How does a small protein grip a surface that is greasy and charged at once? The site here is built mostly from helices, with leucines, phenylalanines and tyrosines set among acidic and basic side chains. Greasy groups on a binder need nonpolar surface to cover, while polar groups need partners to repay them for giving up water.

The target is a bacterial metal-dependent transcriptional regulator, a type of protein that links gene expression to metal levels. The binder is a nanobody, which reaches its target mainly through three loops, CDR1, CDR2 and CDR3. Everything said here about structure or binding is computed; none of it has been measured. Residues are numbered sequentially along each chain shown, not by an antibody scheme.

Target sequence: MSLRYSGENYLKAILLLHQRQGKVREADIAASLKISRPSVSNMVKKLVKKDYVAVLDNDVCLTERGFEAANRLYGRFSVIQIFLIRFLGIPAETARLDAGAMEHVVSDRTFEALQKFVKRNGGVTADDLISYQALDKR

Starting binder: QVQLVETGGGLVQAGGSLRLSCATSGFLIRYAPVGWYRQAPGKERELVASIIGLDLELYADSVKGRFTISRDNAKNTISLEMNSLKPDDTAVYYCNIVYPYGGEPENWGQGTQVTVSS

This is the structural model for those sequences.
């Protein structure tokens, strides 16, 4: 069974924090998601039981399963963002928020069709990807 | 620990071809957004090819139609087939994951030098 929406947000946070600062503590996750330390502790235990996360020397790490799940979400975000901005003309800020929400709920079937649409209609470049993601920095 | 080893660079004449390879180890980057970057002397590192989503390939305009990115998840390798090379393609080439917010990854390989003579 797939993770619930809140669990997916934890995996994304852990991925991003790990890439920015190396080691990730529960306090870092709590600060990033703006939630209590006990809530983080409870969710990390659940993610460990489901084999999405492991804790090594107080470093909250993604397992292979967790890494795959987090990157799969990020890949969805990127394609959806391109779709909204380039093909629907949605302003960048709105597209970022909507893609962030949509990445969790879009079925595999719908996402595959959406990506095929982007691929078929062409015109999207690596420069576009970098440009849209630079706006997300802000 | 993720390690990135780029190979396949060299000196070629304009119009020539090269195939770059990137061996990854320590962790499988299946489904991760991946790409090839290049850095010419005195310039910033730029993304020239990427695979995002399931299999959506994106290219910089300067290399579209000439370069092809591919990924072999079983071998943990990322490749860049470069054809019709031009002197402007001269750079050190690097592979990496493509960060969601446009920031640079912290861990880079040594890269592989591609030099295209006129």
């Amino acid at each position: 069974m797939s993770l619930r929406y809140s669990g997916e947000n934890y995996l994304k946070a852990i991925l991003l924090l790990h890439q920015r600062q190396g080691k990730v503590r529960e306090a870092d996750i709590a600060a990033s998601l703006k939630i209590s330390r006990p809530s983080v502790s409870n969710m990390v235990k659940k993610l460990v039981k489901k084999d999405y996360v492991a804790v090594l020397d107080n470093d909250v790490c993604l397992t292979e399963r967790g890494f795959e799940a987090a990157n799969r979400l990020y890949g969805r975000f990127s394609v959806i963002q391109i779709f909204l901005i380039r093909f629907l003309g949605i302003p960048a800020e709105t597209a970022r928020l909507d893609a962030g929400a949509m990445e969790h709920v879009v079925s595999d079937r719908t996402f595959e069709a959406l990506q095929k649409f982007v691929k078929r209609n062409g015109g999207v470049t690596a420069d576009d990807l970098i440009s849209y993601q630079a706006l997300d920095k802000r | 620990q993720v390690q990135l080893v780029e190979t396949g660079g060299g000196l070629v004449q304009a119009g020539g071809s090269l195939r770059l390879s990137c061996a990854t180890s320590g962790f499988l980057i299946r489904y991760a957004p991946v790409g090839w970057y290049r850095q010419a002397p005195g310039k910033e590192r730029e993304l020239v090819a990427s695979i995002i989503g399931l299999d959506l390939e994106l290219y910089a305009d300067s290399v579209k139609g000439r370069f092809t990115i591919s990924r072999d998840n079983a071998k943990n390798t990322i490749s860049l087939e470069m054809n019709s090379l031009k002197p402007d393609d001269t750079a050190v080439y690097y592979c990496n994951i493509v960060y969601p917010y446009g920031g640079e990854p912290e861990n880079w390989g040594q890269g592989t030098q591609v030099t295209v003579s006129s």

In the starting model, CDR1 lies along target residues F67, E68, N71, R72 and Y74. CDR2 covers S78, V79, F111, E112, Q115, K119 and the stretch from V124 to L129. CDR3 reaches Q19, Y74, Q133 and D136. Each round tests its edits on the current lead, which changes only when a variant is predicted to bind better.

## Round 1: D55N

Would the binder hold the target more firmly with D55N, an edit in CDR2?

No, about as firmly as before, by prediction, so the starting design remains the current lead. The binder's D55 hydrogen-bonds to target Q115 and forms a salt bridge with K119. N55 keeps the bond to Q115, and its backbone now hydrogen-bonds to K119. Asparagine has no charge to offer the lysine, but the remaining polar contacts probably make up for that.

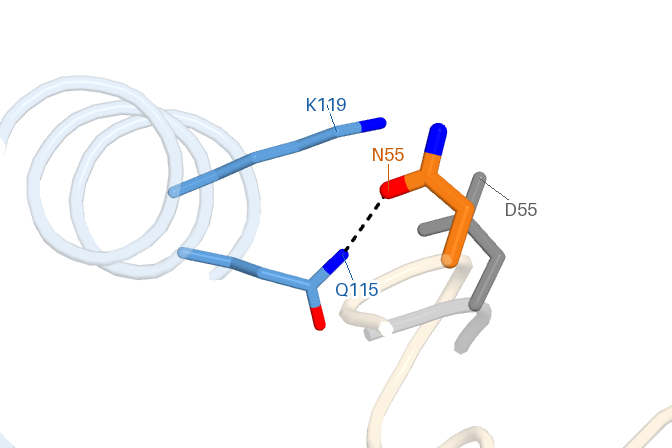
Close-up of D55N with target residues Q115 and K119; the old side chain is gray, the new one orange and the target's residues blue. These views use one predicted model apiece and draw its polar contacts as dashes; the text follows the consensus of the predictions, so the two can differ.

## Round 2: L58D with Y101R

Rate the pair L58D (CDR2) and Y101R (CDR3) as positive, negative, or null for affinity.

Negative, most likely, and by a large predicted margin; the current lead stays. Binder L58 sits against V124, T125, A126 and L129 of the target, while Y101 rests on D136. The model gives no trustworthy placement for the double variant, so its new contacts can't be read. A charged aspartate is probably a poor replacement for leucine on such a nonpolar patch, but the two edits arrive together and the blame can't be divided.

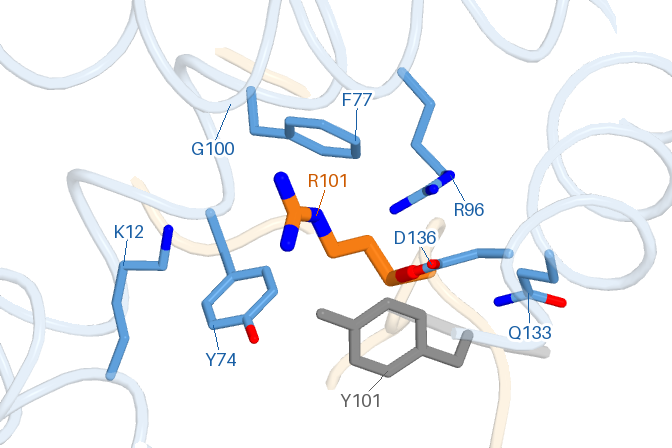
Close-up of Y101R with target residues K12, Y74, F77, R96, G100, Q133 and D136.

## Round 3: L56T

Pick the right word for the binding of the L56T variant, edited in CDR2: stronger or weaker?

Weaker, and predicted to be much weaker, so the edit is dropped. L56 lies against target residues Q115 and K119, covering them with a greasy side chain. Threonine is shorter and more polar, which likely costs some of that cover. The variant's own placement is too uncertain to show what replaces it.

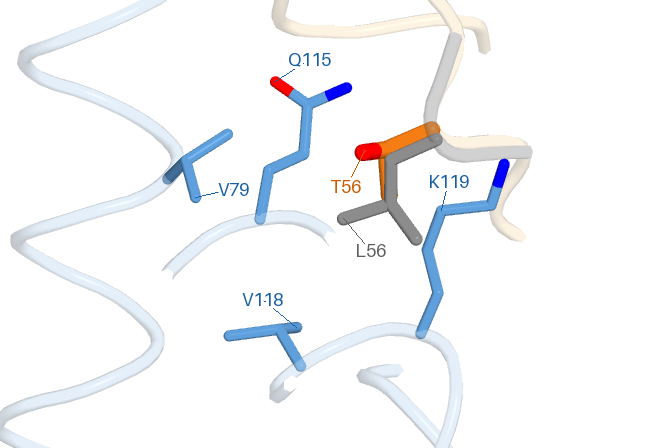
Close-up of L56T with target residues V79, Q115, V118 and K119.

## Round 4: Y101S

Up, down, or flat: binding after Y101S, in CDR3?

Flat, according to the prediction, and the current lead is unchanged. Y101 leans on target D136. The much smaller S101 makes only light contact with L16, Q19, Q133, D136 and K137. The tyrosine ring probably contributes little in this version of the interface, since losing it costs nothing noticeable.

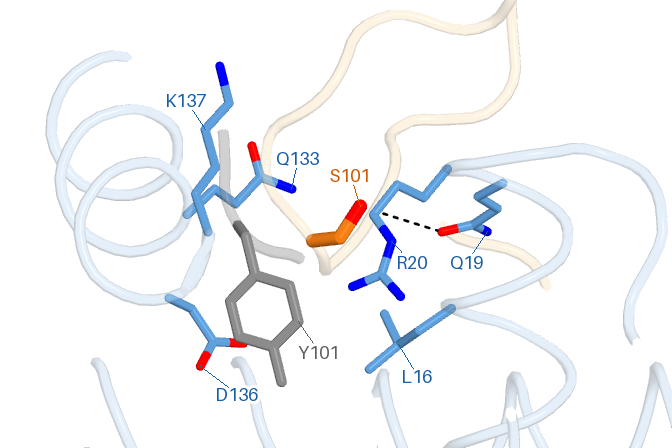
Close-up of Y101S with target residues L16, Q19, R20, Q133, D136 and K137.

## Round 5: V98I with Y99I

Should the variant carrying V98I and Y99I, neighbors in CDR3, be considered a downgrade from the current lead?

No, an upgrade, by prediction; both edits are carried forward. The contacts don't explain why. Residue 98 grazes L129, I130 and Q133 as valine and only L129 as isoleucine, while residue 99 rests on Q19 both before and after. Nor does this round show which edit matters.

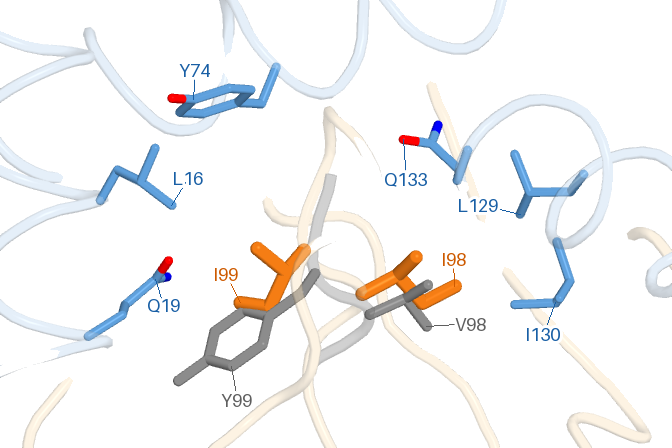
Close-up of V98I and Y99I with target residues L16, Q19, Y74, L129, I130 and Q133.

## Round 6: L28I

Give a verdict on L28I, in CDR1: tighter, looser, or same binding?

Tighter, the model predicts, and I28 joins the current lead. L28 lies over target E64 and E68; I28 turns to F67 instead. Around it, F27 now touches E64, R30 forms a salt bridge with E64, and Y31 hydrogen-bonds to it, while Y31 gives up R72 and A32 gives up N71. Leucine and isoleucine are equally greasy and differ only in shape, so the gain probably comes from how the loop settles around E64 and F67.

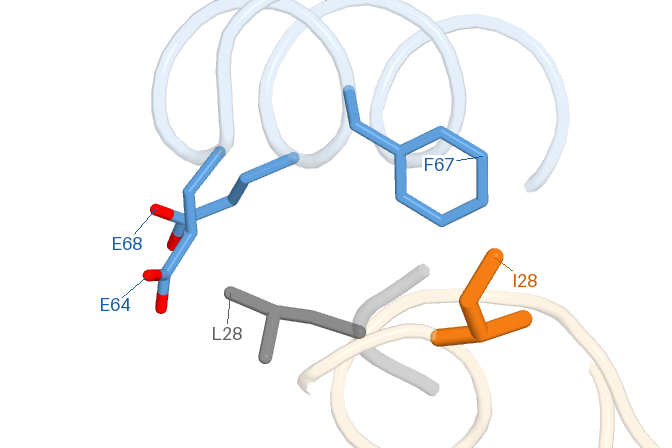
Close-up of L28I with target residues E64, F67 and E68.

## Round 7: F27Q with G53D

Would the binder hold on more firmly with F27Q in CDR1 and G53D in CDR2?

No, far less firmly, by prediction, and neither edit is kept. F27 rests on target E64 and F67, whereas Q27 has no lasting partner. D53 does gain a hydrogen bond to Q115, and the backbone of D55 gains one to K119. Yet I52 loses V79, L54 loses F111 and E112, and binder E46 ends up near D127, another negative charge. Lost nonpolar contact probably outweighs the new polar bonds, though the two edits can't be judged apart.

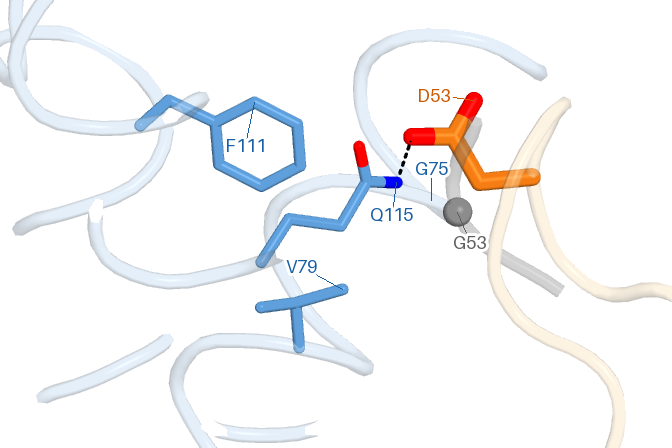
Close-up of G53D with target residues G75, V79, F111 and Q115.

## Round 8: I98V

Rate I98V, in CDR3, as positive, negative, or null for affinity.

Negative, most likely; the current lead keeps I98. Isoleucine here makes light contact with target Y74, L129 and Q133, and valine loses the touch on Y74. Valine is one carbon smaller, so it probably covers slightly less nonpolar surface. This round tests position 98 alone, which suggests that I98 matters in the current lead.

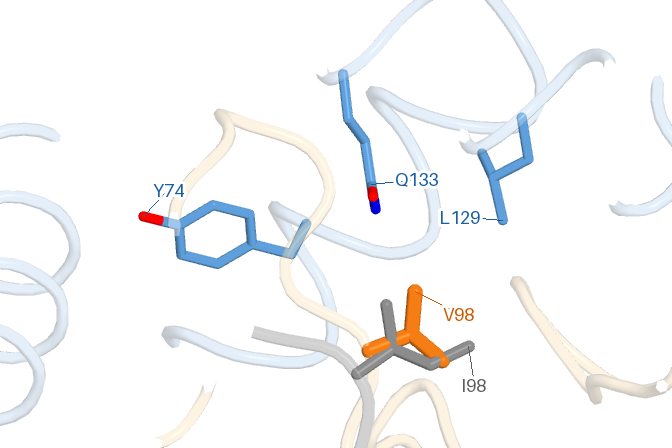
Close-up of I98V with target residues Y74, L129 and Q133.

## Round 9: L54G

Pick the right word for the binding of the L54G variant, edited in CDR2: stronger or weaker?

Weaker, by a large predicted margin, so L54 stays. The leucine covers target F111 and E112, and its backbone hydrogen-bonds to Q115. G54 merely brushes Q115. The backbone of G53 picks up a bond to Q115, but D55 loses its own; in CDR3, a backbone bond to Q133 passes from I99 to Y101. Glycine has no side chain to lay against F111, which is the likeliest cause.

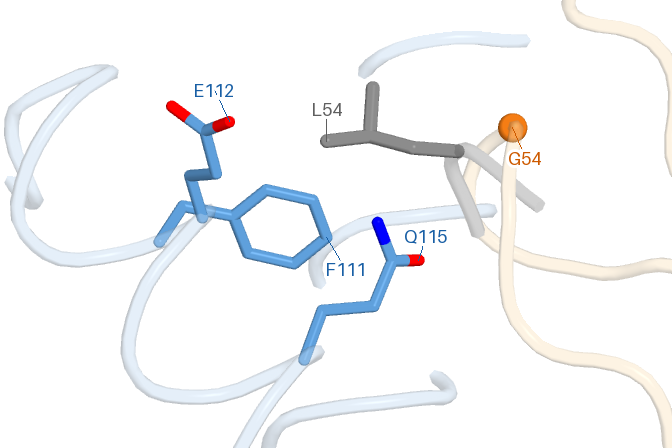
Close-up of L54G with target residues F111, E112 and Q115.

## Round 10: Y59A

Up, down, or flat: binding after Y59A, at the end of CDR2?

Down, and steeply, in the prediction; the current lead stands. Y59 and target A126 hydrogen-bond backbone to backbone, and A59 has no steady contact at all. The modelled binder also resettles: I28 leaves F67, and R30 and Y31 both lose E64, while V2 reaches F67, A32 reaches N71 and P33 reaches Y132. Alanine has a backbone too, so the listed contacts don't fully explain the loss. The bulky tyrosine may help hold the binder in place.

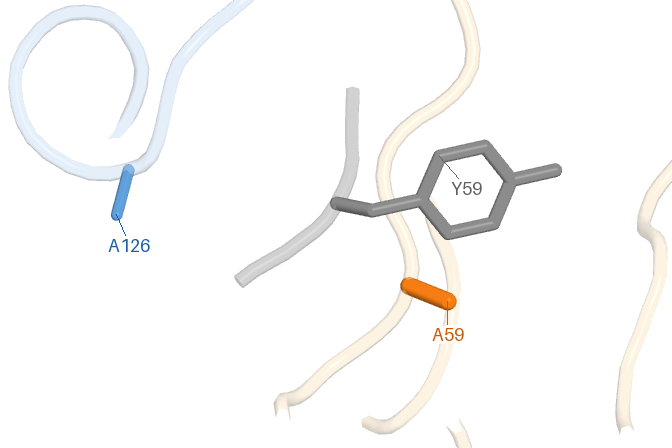
Close-up of Y59A with target residue A126.

## Round 11: G102L

Should the G102L variant, edited in CDR3, be considered a downgrade from the current lead?

No, essentially a lateral move, by prediction, and G102 is retained. The glycine lightly touches target Q133, D136 and K137; the leucine touches only K137. In CDR1, F27 trades E64 for L15 and N71, the backbone of I28 bonds to N71, and Y31 lets go of E64. The added leucine probably finds little greasy surface of its own to cover.

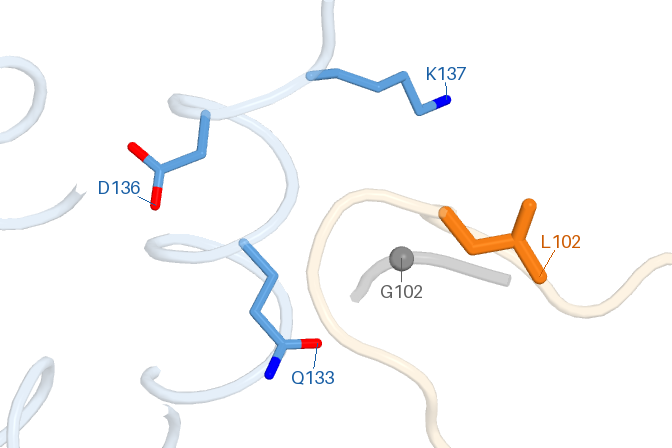
Close-up of G102L with target residues Q133, D136 and K137.

## Round 12: P33N

Give a verdict on P33N, in CDR1: tighter, looser, or same binding?

Tighter, the model predicts, and N33 enters the current lead. P33 simply rests against target Y74. The N33 side chain hydrogen-bonds to the backbone of Y74 and to S78. The binder shifts as well: I28 moves onto E64, Y31 onto R72 and A32 onto N71, while F27, R30 and Y31 all release E64. The new hydrogen bonds, which proline's side chain can't form, probably help.

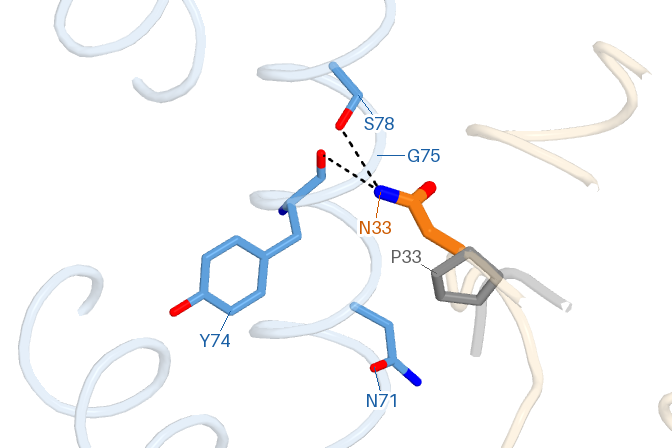
Close-up of P33N with target residues N71, Y74, G75 and S78.

## Round 13: P105Y

Would the binder hold the target more firmly with P105Y, late in CDR3?

No, about as firmly as before, by prediction, so P105 remains. Proline and tyrosine both lie against target Q19, and the only other change is that V2 now meets F67. The larger aromatic ring seems to find nothing extra to hold.

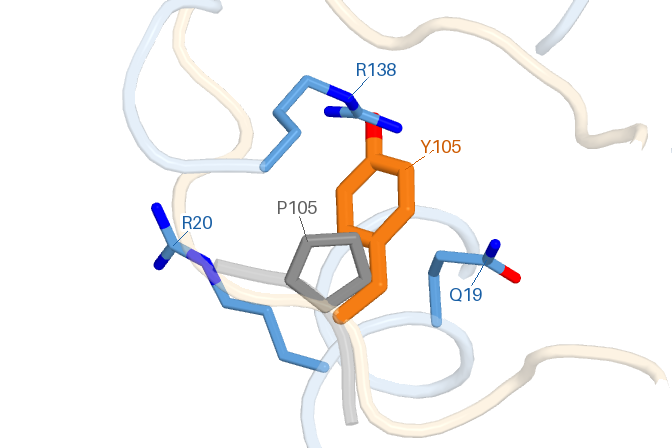
Close-up of P105Y with target residues Q19, R20 and R138.

## Round 14: I99L

Rate I99L, in CDR3, as positive, negative, or null for affinity.

Negative, most likely, and the current lead keeps I99. The isoleucine nestles among target L15, L16, Q19 and Y74. L99 keeps only Q19, plus a backbone hydrogen bond to Y74. Elsewhere, N33 loses its bond to the Y74 backbone and I98 loses L135, though I52 gains V79, L54 gains E112 and G102 pairs with Q133, backbone to backbone. The two side chains are equally greasy, so isoleucine's shape probably suits this pocket better.

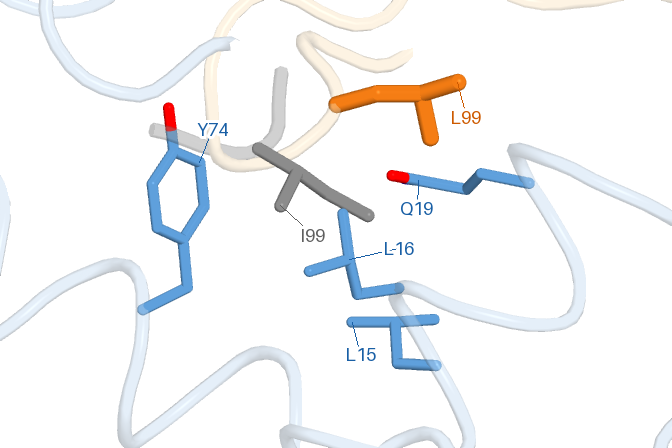
Close-up of I99L with target residues L15, L16, Q19 and Y74.

## Round 15: Y31M with Y59M

Pick the right word for the binding of the variant with Y31M in CDR1 and Y59M in CDR2: stronger or weaker?

Weaker, and predicted to be far weaker, so both tyrosines stay. Y31 lies across target E68, N71 and R72, while M31 only skims N71. M59 keeps the backbone pairing with A126. The binder moves again: I28 loses E64, I98 loses L135 and I99 loses L15, against gains from N33 to Y74, I52 to V79 and L54 to E112. Methionine lacks tyrosine's aromatic ring and hydroxyl, a likely handicap, but the pair can't be separated.

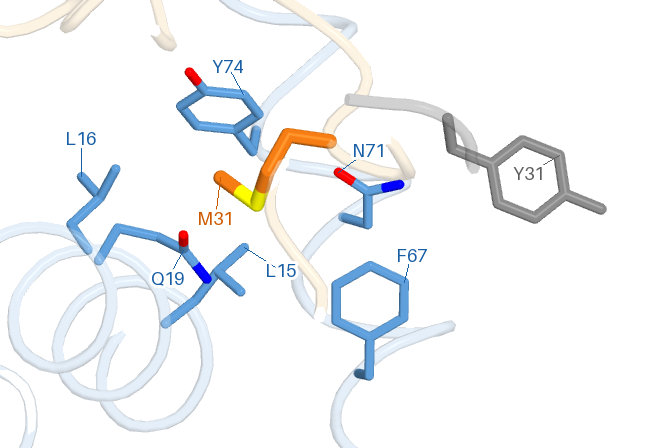
Close-up of Y31M, with the old binder laid onto the new pose, and target residues L15, L16, Q19, F67, N71 and Y74.

## What this target wants from a binder

The overall best design is the starting binder with L28I, P33N, V98I and Y99I, and it is predicted to bind far better than the start.

Final binder: QVQLVETGGGLVQAGGSLRLSCATSGFIIRYANVGWYRQAPGKERELVASIIGLDLELYADSVKGRFTISRDNAKNTISLEMNSLKPDDTAVYYCNIIIPYGGEPENWGQGTQVTVSS

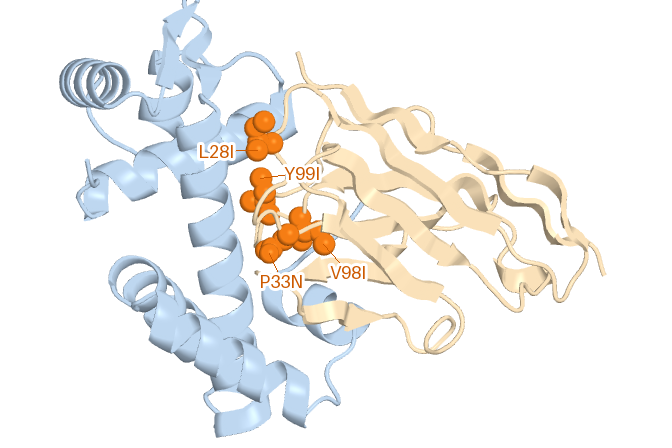
The whole final complex, with the target pale blue, the binder pale orange, and the side chains that differ from the start as orange spheres.

In CDR1, the predictions favor isoleucine at 28, near target E64 and F67, and asparagine at 33, where its side chain can hydrogen-bond to S78 and the Y74 backbone. R30 forms a salt bridge with E68 in the final model, though no round tests it. F27 and Y31 look worth keeping, but each was changed only alongside another residue.

In CDR2, the predictions favor greasy side chains at 54 and 56, over F111, Q115, V118 and K119. Position 58, facing V124 and L129, probably wants the same, although its only test was shared. Position 55 accepts aspartate or asparagine. Y59 should stay tyrosine: alanine alone is predicted to be costly, for reasons the contacts leave partly open.

In CDR3, the predictions favor isoleucine at 98 over valine, and at 99 over leucine, beside L15, L16 and Y74. Positions 101, 102 and 105 tolerated the single edits tried. Y101 makes many more contacts in the final model than at the start, however, so its early tolerance may no longer hold.

What to avoid, then, is trimming or adding polarity to the greasy CDR2 contacts, and assuming that side chains of equal greasiness are interchangeable. Negative charge near target D127 also deserves caution: binder D61 already sits close to it, and no round tests a replacement.